The target is UPF0102 protein A2Y95_13105, from bacteria.

Target sequence: MRRRTGATGEALARRALEREGYRVLSCNYRCRYGEVDLVAEERGIIAFVEVKTRRGGAFGLPALAVTRAKRGRMIRVALHYLATNRLTGVTARFDVVSVIASSEGWKVEILRNAFSVEEGG

Starting antibody Fv, with heavy and light chains each numbered sequentially: VH: EVQLQQSGPELVKPGASVKMSCKASGYNFSDSSMNWVKQSHGKSLEWIGRIIIFANFIFYNQKFKGKATLTVDKSSRTAHMELRSLTSADSALYFCVRPAGPLSNDFAYWGQGTTVTVSS VL: DILLTQSPAILSVSPGERVSFSCRASQSVYNDLHWYQQRTNGSPRLVIKYASQSVSGIPSRFSGSGSGTDFTLSINSVESEDIADYYCQQDDQERSTFGGGTKLEIK

In silico complex, binder last:
Amino acid sequence: MRRRTGATGEALARRALEREGYRVLSCNYRCRYGEVDLVAEERGIIAFVEVKTRRGGAFGLPALAVTRAKRGRMIRVALHYLATNRLTGVTARFDVVSVIASSEGWKVEILRNAFSVEEGG
Amino acid sequence: EVQLQQSGPELVKPGASVKMSCKASGYNFSDSSMNWVKQSHGKSLEWIGRIIIFANFIFYNQKFKGKATLTVDKSSRTAHMELRSLTSADSALYFCVRPAGPLSNDFAYWGQGTTVTVSS
Amino acid sequence: DILLTQSPAILSVSPGERVSFSCRASQSVYNDLHWYQQRTNGSPRLVIKYASQSVSGIPSRFSGSGSGTDFTLSINSVESEDIADYYCQQDDQERSTFGGGTKLEIK
């Protein structure tokens, strides 16, 4: 149910990302480990994007807390994408796009680097 | 053929740090991960962490956060693990370990192990 | 963390007998469960992968079965070279864990 409801949110998120200079590389990327809503590139960085769509007068954001379990799944999907596309040495990032419906319309916010994975030296 | 050659045994004092190496050959180093495993007195195996080399992602067992630091040198195809603030509990045999493929979980290739002895 | 419980701690059998090693996971790991042999003074060696898949270079007397939470490694005719410690391992969400091991002894 939520995934079908999220299709409008994903379209709004994509447009917001493109206006901010992201180039969307894949939508709904899926593998055995799960899925990622959008994969995009911004100035040489590959961003793996979770889209959060919400309704209501009150906004409980931000950030948009990606649960620990969801972070684990996103990381595995990201590794699968990078390996499958032979993208070595690239900088990867995990972003959240919040799409909030309110009485005044849609508000779309981009949170870059919503969570991180430790990197080696 | 895949080979993981680990550095030699270490005799160190409590409170010191040690850095051991694992030199890889026989495969594309960047296409895999490097894992480290502790074995105490020939008994239990404890996974310490891994570095996913092509993505430069590092994952640690929570127990070893702050204790172990994992790095790689791609040009020399060498992985390193540093253990800091050593105590007698850190005396163990340490293996570097590679899974069969970049996303697989089966630890197909093991180094010979590096013995660390912490003595007062 | 997913806990892997191996039982028994020690198996003692005569040459030629069938032996089975048990590994039980605290939650489902599907078929992502692997078995290792470690002889005295040696490094662990992968003997069964993904619960039941054979590994190149491992004698056919080794087999694996199970899925979900209950897994078995079997040797259908034990030989003296099989004297070793045996471990199971899983990896969930970039956190690998090992069982405590089962020692195989031959009378």

Every structure and outcome here comes from computer prediction, and nothing has been measured in a lab.

## Round 1: light Gln93Met

Light Gln93Met, in CDR-L3, is predicted to bind better and is kept. The glutamine only grazes target Arg68 and Ala69, whereas methionine rests against Ile75 and Arg76 on a target helix. A flexible, nonpolar side chain plausibly suits the isoleucine and the arginine's hydrocarbon stem.

The pose also moves, so the gain may not be purely local. Light Asp32 and Asp92 form salt bridges with target Arg76 and Arg68 respectively, while heavy Phe57 loses contact with target Ile75.

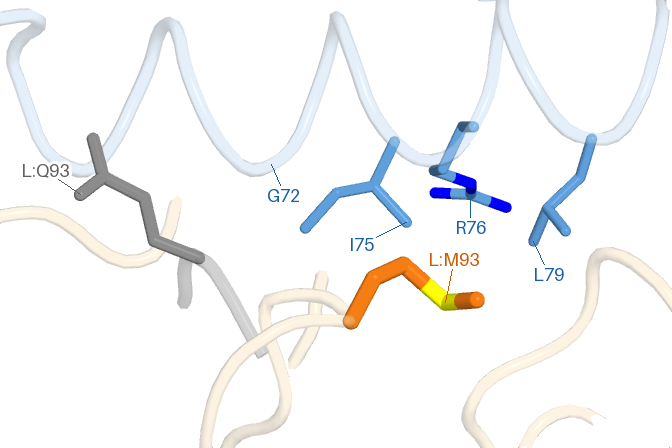
Light Gln93Met near target Gly72, Ile75, Arg76 and Leu79, with the old binder overlaid on the new pose (old side chain gray, new orange, target residues blue). Only one of the repeated predictions is pictured each time, with dashes for its possible hydrogen bonds; some don't hold up in repeat predictions, and the text doesn't count them.

## Round 2: heavy Ile58Leu, light Asp92Glu and Glu94Ser

Together, heavy Ile58Leu, light Asp92Glu and light Glu94Ser are computed to be highly unfavorable and are dropped. In the best design so far, heavy Ile58 in CDR-H2 leans on target Glu118. Light Asp92 pairs with target Arg68, and light Glu94 pairs with Arg71 while touching Ile75. Serine gives up that charge and reach, but the variant has no reliable pose, and no single substitution can be blamed.

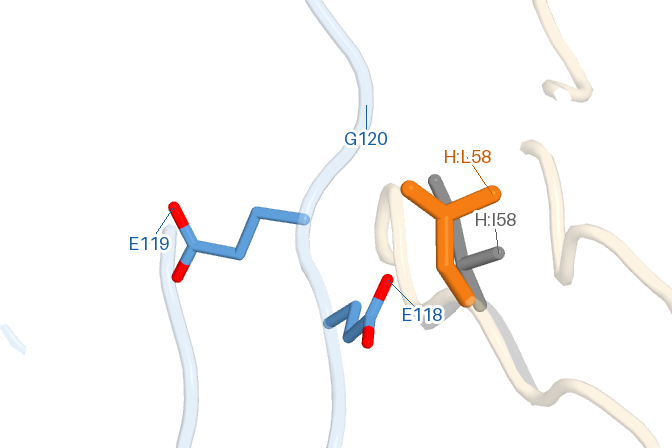
Heavy Ile58Leu near target Glu118, Glu119 and Gly120, with the variant overlaid on the earlier pose.

## Round 3: light Asp32Asn

Light Asp32Asn, in CDR-L1, leaves predicted binding about the same and is not adopted. Removing the charge reduces a salt bridge with target Arg76 to a glancing contact, which suggests that this ion pair contributes little.

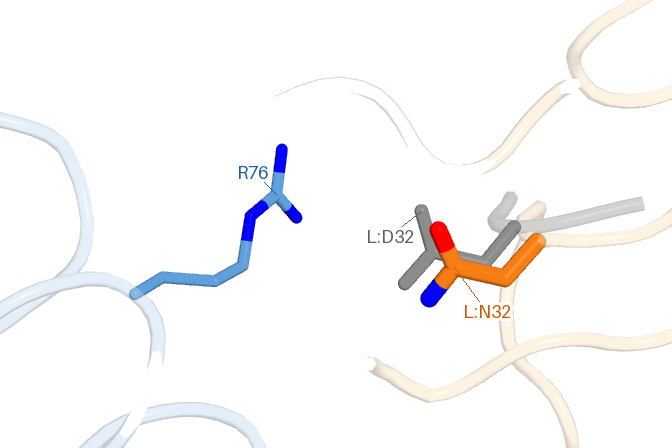
Light Asp32Asn beside target Arg76.

## Round 4: light Met93Leu

With light Met93Leu, the design is predicted to bind worse, so methionine stays. Both side chains lie against target Ile75 and Arg76, and the contacts do not explain the difference. Nonpolar character alone seems insufficient here.

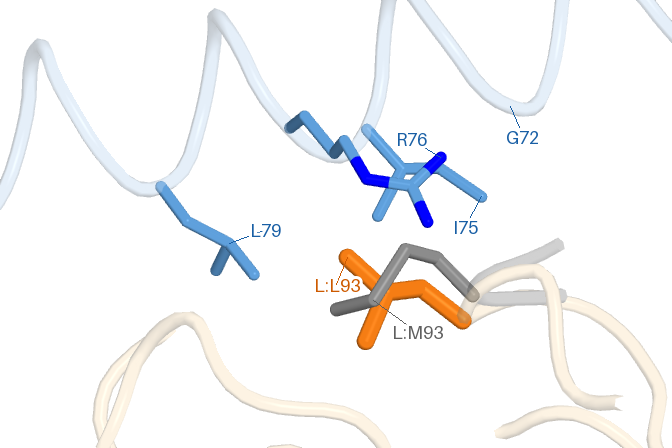
Light Met93Leu near target Gly72, Ile75, Arg76 and Leu79.

## Round 5: heavy Phe57Asn

Heavy Phe57Asn, in CDR-H2, is less likely to bind, by the model, and is discarded. The phenylalanine covers a hydrophobic patch formed by target Leu79 on the helix and Ala92 and Phe94 on a strand. Asparagine keeps only Ala92, adding a hydrogen bond to its backbone, and heavy Asn56 gains one to the backbone of target Gly89. These bonds apparently cannot make up for the lost nonpolar packing.

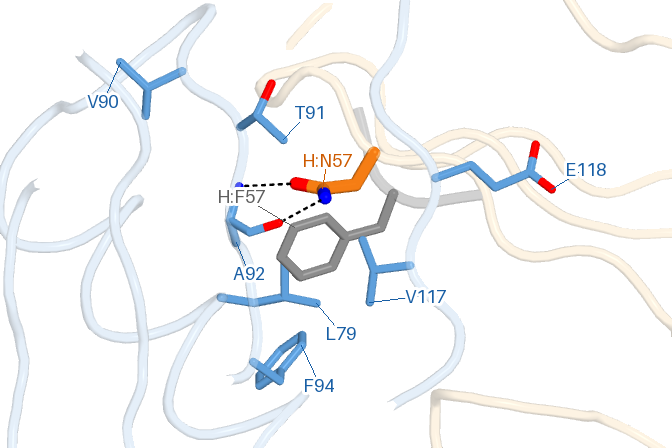
Heavy Phe57Asn among target Leu79, Val90, Thr91, Ala92, Phe94, Val117 and Glu118.

## Round 6: light Arg95Gly

The model sees little difference with light Arg95Gly, in CDR-L3, and arginine remains. It has no lasting target contact to lose, and glycine merely brushes target Arg68. Elsewhere, gains and losses may offset each other: heavy Asn56 picks up a backbone hydrogen bond with target Gly120, while heavy Phe54 loses its own with target Gly89.

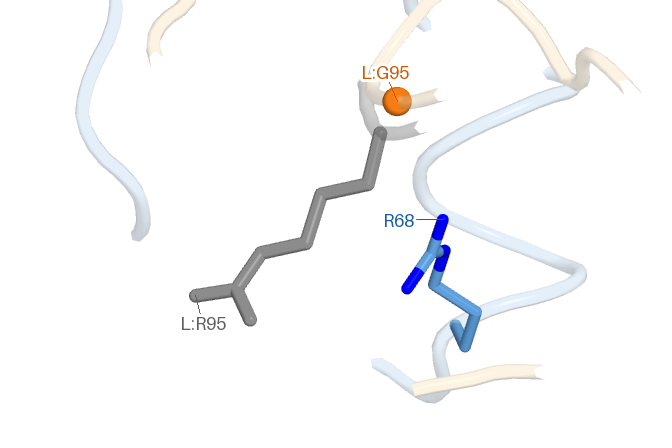
Light Arg95Gly near target Arg68.

## Round 7: heavy Ile58Asn, light Asp32Gln and Tyr50Trp

The combination of heavy Ile58Asn, light Asp32Gln and light Tyr50Trp is predicted to bind much worse and is set aside. Heavy position 58 goes from packing against target Glu118 to skimming the end of the target chain. Light position 32 loses its salt bridge with target Arg76, and light position 50, in CDR-L2, makes no stable contact either way.

Heavy Phe54 also loses target Leu82 and Thr88, and heavy Leu103 loses target His80. Round 3 suggests the missing salt bridge alone is not the cause, but the substitutions cannot be separated.

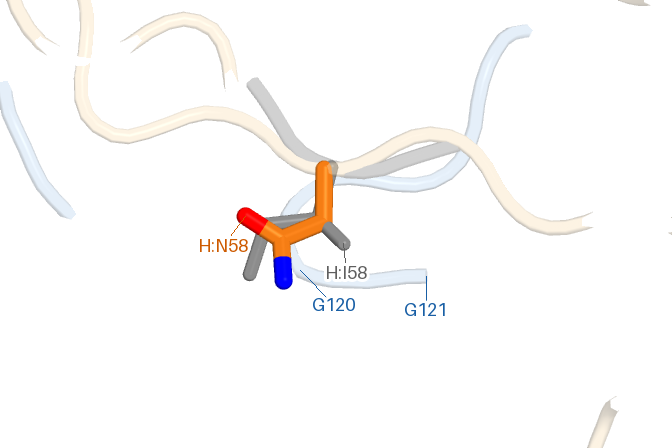
Heavy Ile58Asn near target Gly120 and Gly121, with the old binder overlaid on the new pose.

## Round 8: heavy Phe57Tyr and Ile58Val, light Glu94Phe

Heavy Phe57Tyr, heavy Ile58Val and light Glu94Phe jointly make the design far less likely to bind, by the model, and none is kept. Tyrosine brings a hydroxyl to the hydrophobic patch, valine shortens the side chain next to target Glu118, and phenylalanine removes the charge that pairs with target Arg71. Any of these could matter, and no dependable pose emerges to show which.

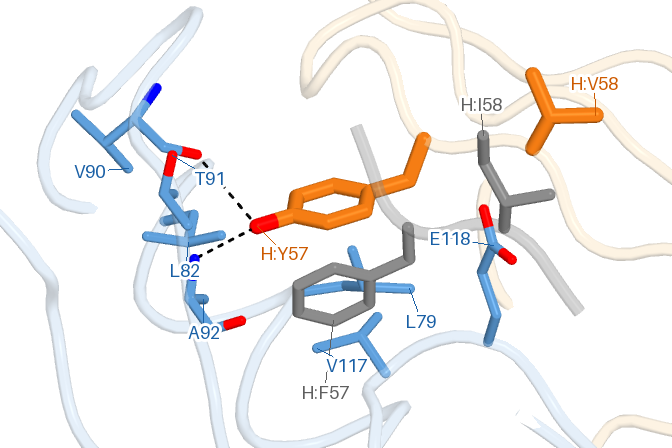
Heavy Phe57Tyr and Ile58Val among target Leu79, Leu82, Val90, Thr91, Ala92, Val117 and Glu118.

## Round 9: heavy Ile52Leu

Heavy Ile52Leu, in CDR-H2, is computed to be unfavorable, so isoleucine stays. Isoleucine sits against target Leu79, while leucine only just reaches Leu79 and Ile75. Heavy Phe54 also loses target Leu79, and heavy Leu103 loses target His80. Looser packing along this helix probably outweighs the new light-chain contacts with target Arg68.

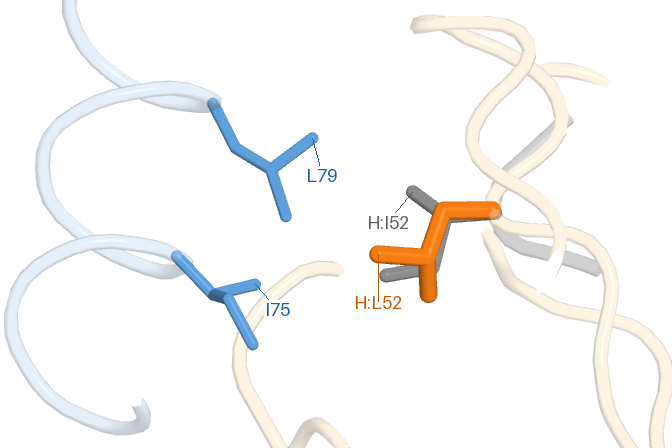
Heavy Ile52Leu near target Ile75 and Leu79.

## Round 10: light Met93Phe

Predicted binding is essentially unchanged by light Met93Phe, which is not carried forward. The ring keeps target Ile75 and Arg76 and extends to Leu79, though heavy Phe54 loses target Leu82. Since methionine and phenylalanine both fare better than leucine, this site may reward nonpolar side chains with longer reach.

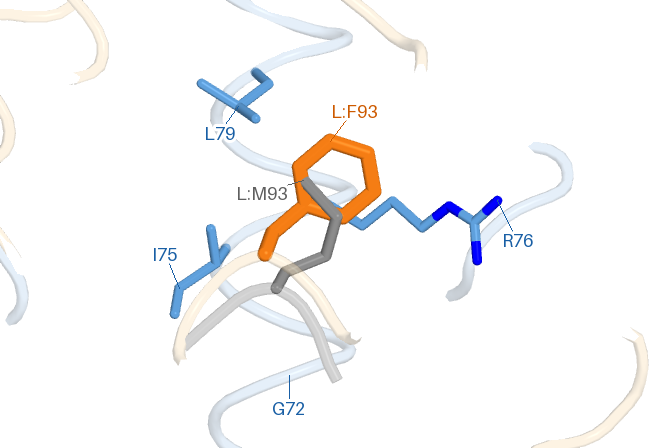
Light Met93Phe near target Gly72, Ile75, Arg76 and Leu79.

## Round 11: light Glu94Leu

Light Glu94Leu, in CDR-L3, is computed to be favorable and joins the best design so far. The salt bridge with target Arg71 disappears, and leucine settles against target Gly72, Ile75 and Arg76. Glycine leaves room on the helix surface, and filling it with a nonpolar group may be worth more than the ion pair.

The pose changes too. Heavy Phe57 regains target Ile75, heavy Leu103 trades target Leu79 for Ala83, and light Asp92 replaces light Asp32 as the partner of target Arg76.

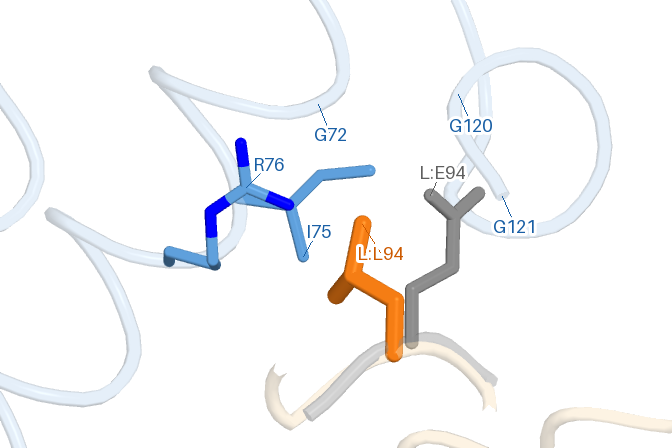
Light Glu94Leu near target Gly72, Ile75, Arg76, Gly120 and Gly121, with the old binder overlaid on the new pose.

## Round 12: heavy Leu103Asp and Ala108Pro, light Leu94Phe

A design with heavy Leu103Asp, heavy Ala108Pro and light Leu94Phe is predicted to bind far worse and is dropped. Heavy Leu103, in CDR-H3, lies against target His80 and Ala83, where a charged aspartate could be costly to bury. Heavy Ala108 has no consistent target contact, but proline might distort the same loop, and phenylalanine might crowd the helix near target Gly72. Without a credible pose for the variant, these remain guesses.

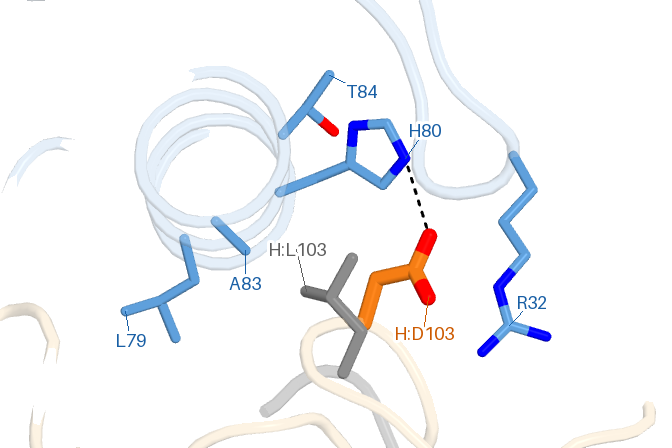
Heavy Leu103Asp near target Arg32, Leu79, His80, Ala83 and Thr84.

## Round 13: heavy Phe57Trp and Pro102Arg, light Asp92Asn

Heavy Phe57Trp, heavy Pro102Arg and light Asp92Asn together make the design more likely to bind, by the model, and all are kept. Tryptophan covers the same target residues as phenylalanine (Ile75, Leu79, Ala92, Phe94 and Val117) with a larger ring system.

In CDR-H3, the proline hardly meets target Ala83. Arginine lies along target Ala83 and Arg86, despite the like charge, and hydrogen bonds to Thr88 and the backbone of Leu87. Light position 92 loses its salt bridge with target Arg76, while light Asp32 gains one with target Arg32. The arginine shows the clearest gain in contacts, but the credit belongs to the set.

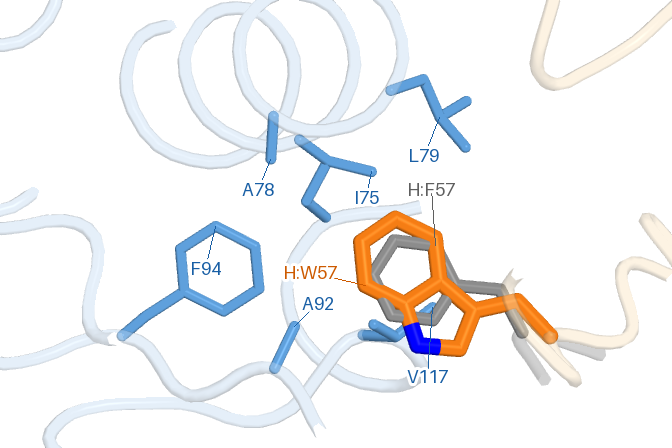
Heavy Phe57Trp among target Ile75, Ala78, Leu79, Ala92, Phe94 and Val117.

## Round 14: heavy Asp31Glu

Heavy Asp31Glu, in CDR-H1, is computed to be roughly neutral, and aspartate remains. Either acid forms a salt bridge with target Arg86, whose flexible side chain can presumably accommodate the extra length.

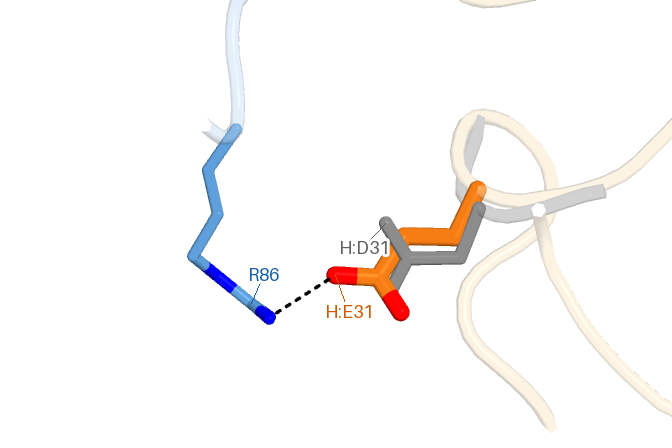
Heavy Asp31Glu beside target Arg86.

## Round 15: light Arg95Phe

Light Arg95Phe is predicted to bind about as well as the best design so far and is not adopted. A hydrogen bond to the backbone of target Gly121, the chain's last residue, gives way to packing against it. As in round 6, this side chain seems to matter little.

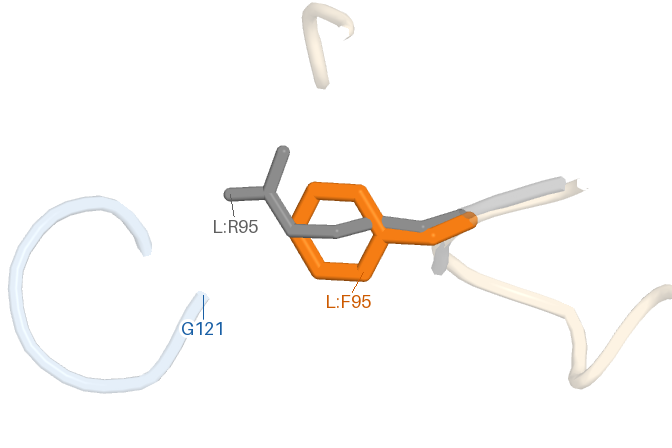
Light Arg95Phe beside target Gly121.

## Round 16: heavy Ile52Trp

Heavy Ile52Trp makes no clear difference to predicted binding and is left out. Unlike leucine, tryptophan maintains the packing against target Leu79, which may matter more here than size. Heavy Trp57, heavy Phe59 and light Met93 gain contacts on the target helix, but heavy Arg102 loses its hydrogen bond to target Thr88.

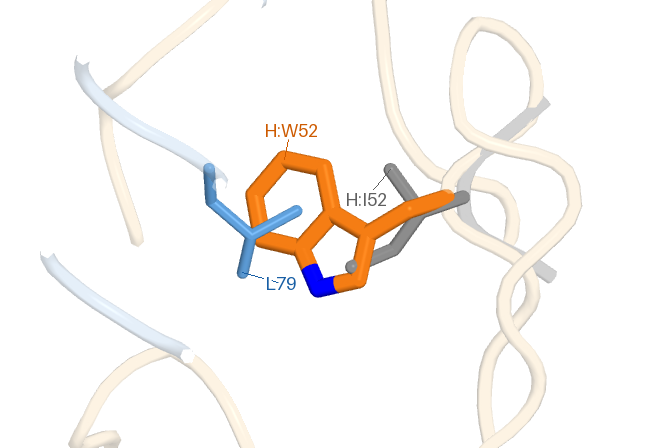
Heavy Ile52Trp beside target Leu79.

## The final design and what the target wants

The best design overall comes from round 13 and is predicted to bind far better than the start, with a confidently modelled interface. It carries heavy Phe57Trp and Pro102Arg, and light Asp92Asn, Gln93Met and Glu94Leu.

Final sequence: VH: EVQLQQSGPELVKPGASVKMSCKASGYNFSDSSMNWVKQSHGKSLEWIGRIIIFANWIFYNQKFKGKATLTVDKSSRTAHMELRSLTSADSALYFCVRPAGRLSNDFAYWGQGTTVTVSS VL: DILLTQSPAILSVSPGERVSFSCRASQSVYNDLHWYQQRTNGSPRLVIKYASQSVSGIPSRFSGSGSGTDFTLSINSVESEDIADYYCQQDNMLRSTFGGGTKLEIK

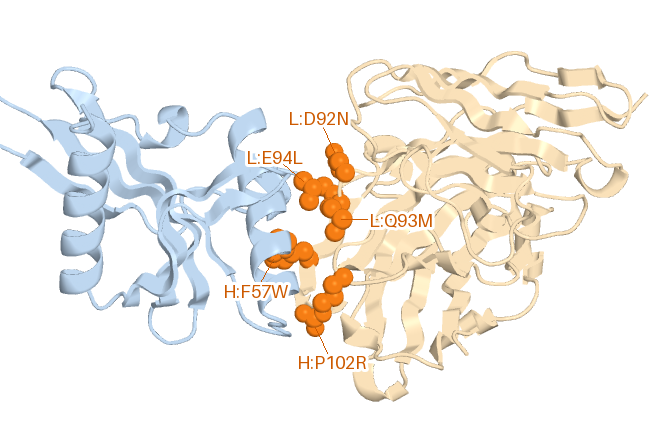
The final complex, with the target pale blue, the binder pale orange and side chains that differ from the start as orange spheres.

The predictions favor nonpolar coverage of the target helix from Ile75 to Ala83 and the neighboring Ala92, Phe94 and Val117. CDR-H2 supplies much of it, through phenylalanine or tryptophan at heavy 57, isoleucine or tryptophan at heavy 52, and heavy Phe54 and Phe59, which are never varied. Heavy Leu103 covers target His80 and Ala83, and leucine at light 94 covers target Ile75 and Arg76. Light 93 favors methionine or phenylalanine, although in the final pose the methionine rests on target Tyr33.

Around this core, heavy Arg102 reaches the target's Arg86 to Thr88 loop, and either acid at heavy 31 pairs with target Arg86. Salt bridges from the light chain appear replaceable, and light 95 is tolerant.

The predictions argue against asparagine at heavy 57 and leucine at heavy 52 or light 93. Changes at heavy 58, aspartate at heavy 103 and phenylalanine at light 94 also deserve caution, though they appear only in strongly unfavorable combinations and are never tested alone.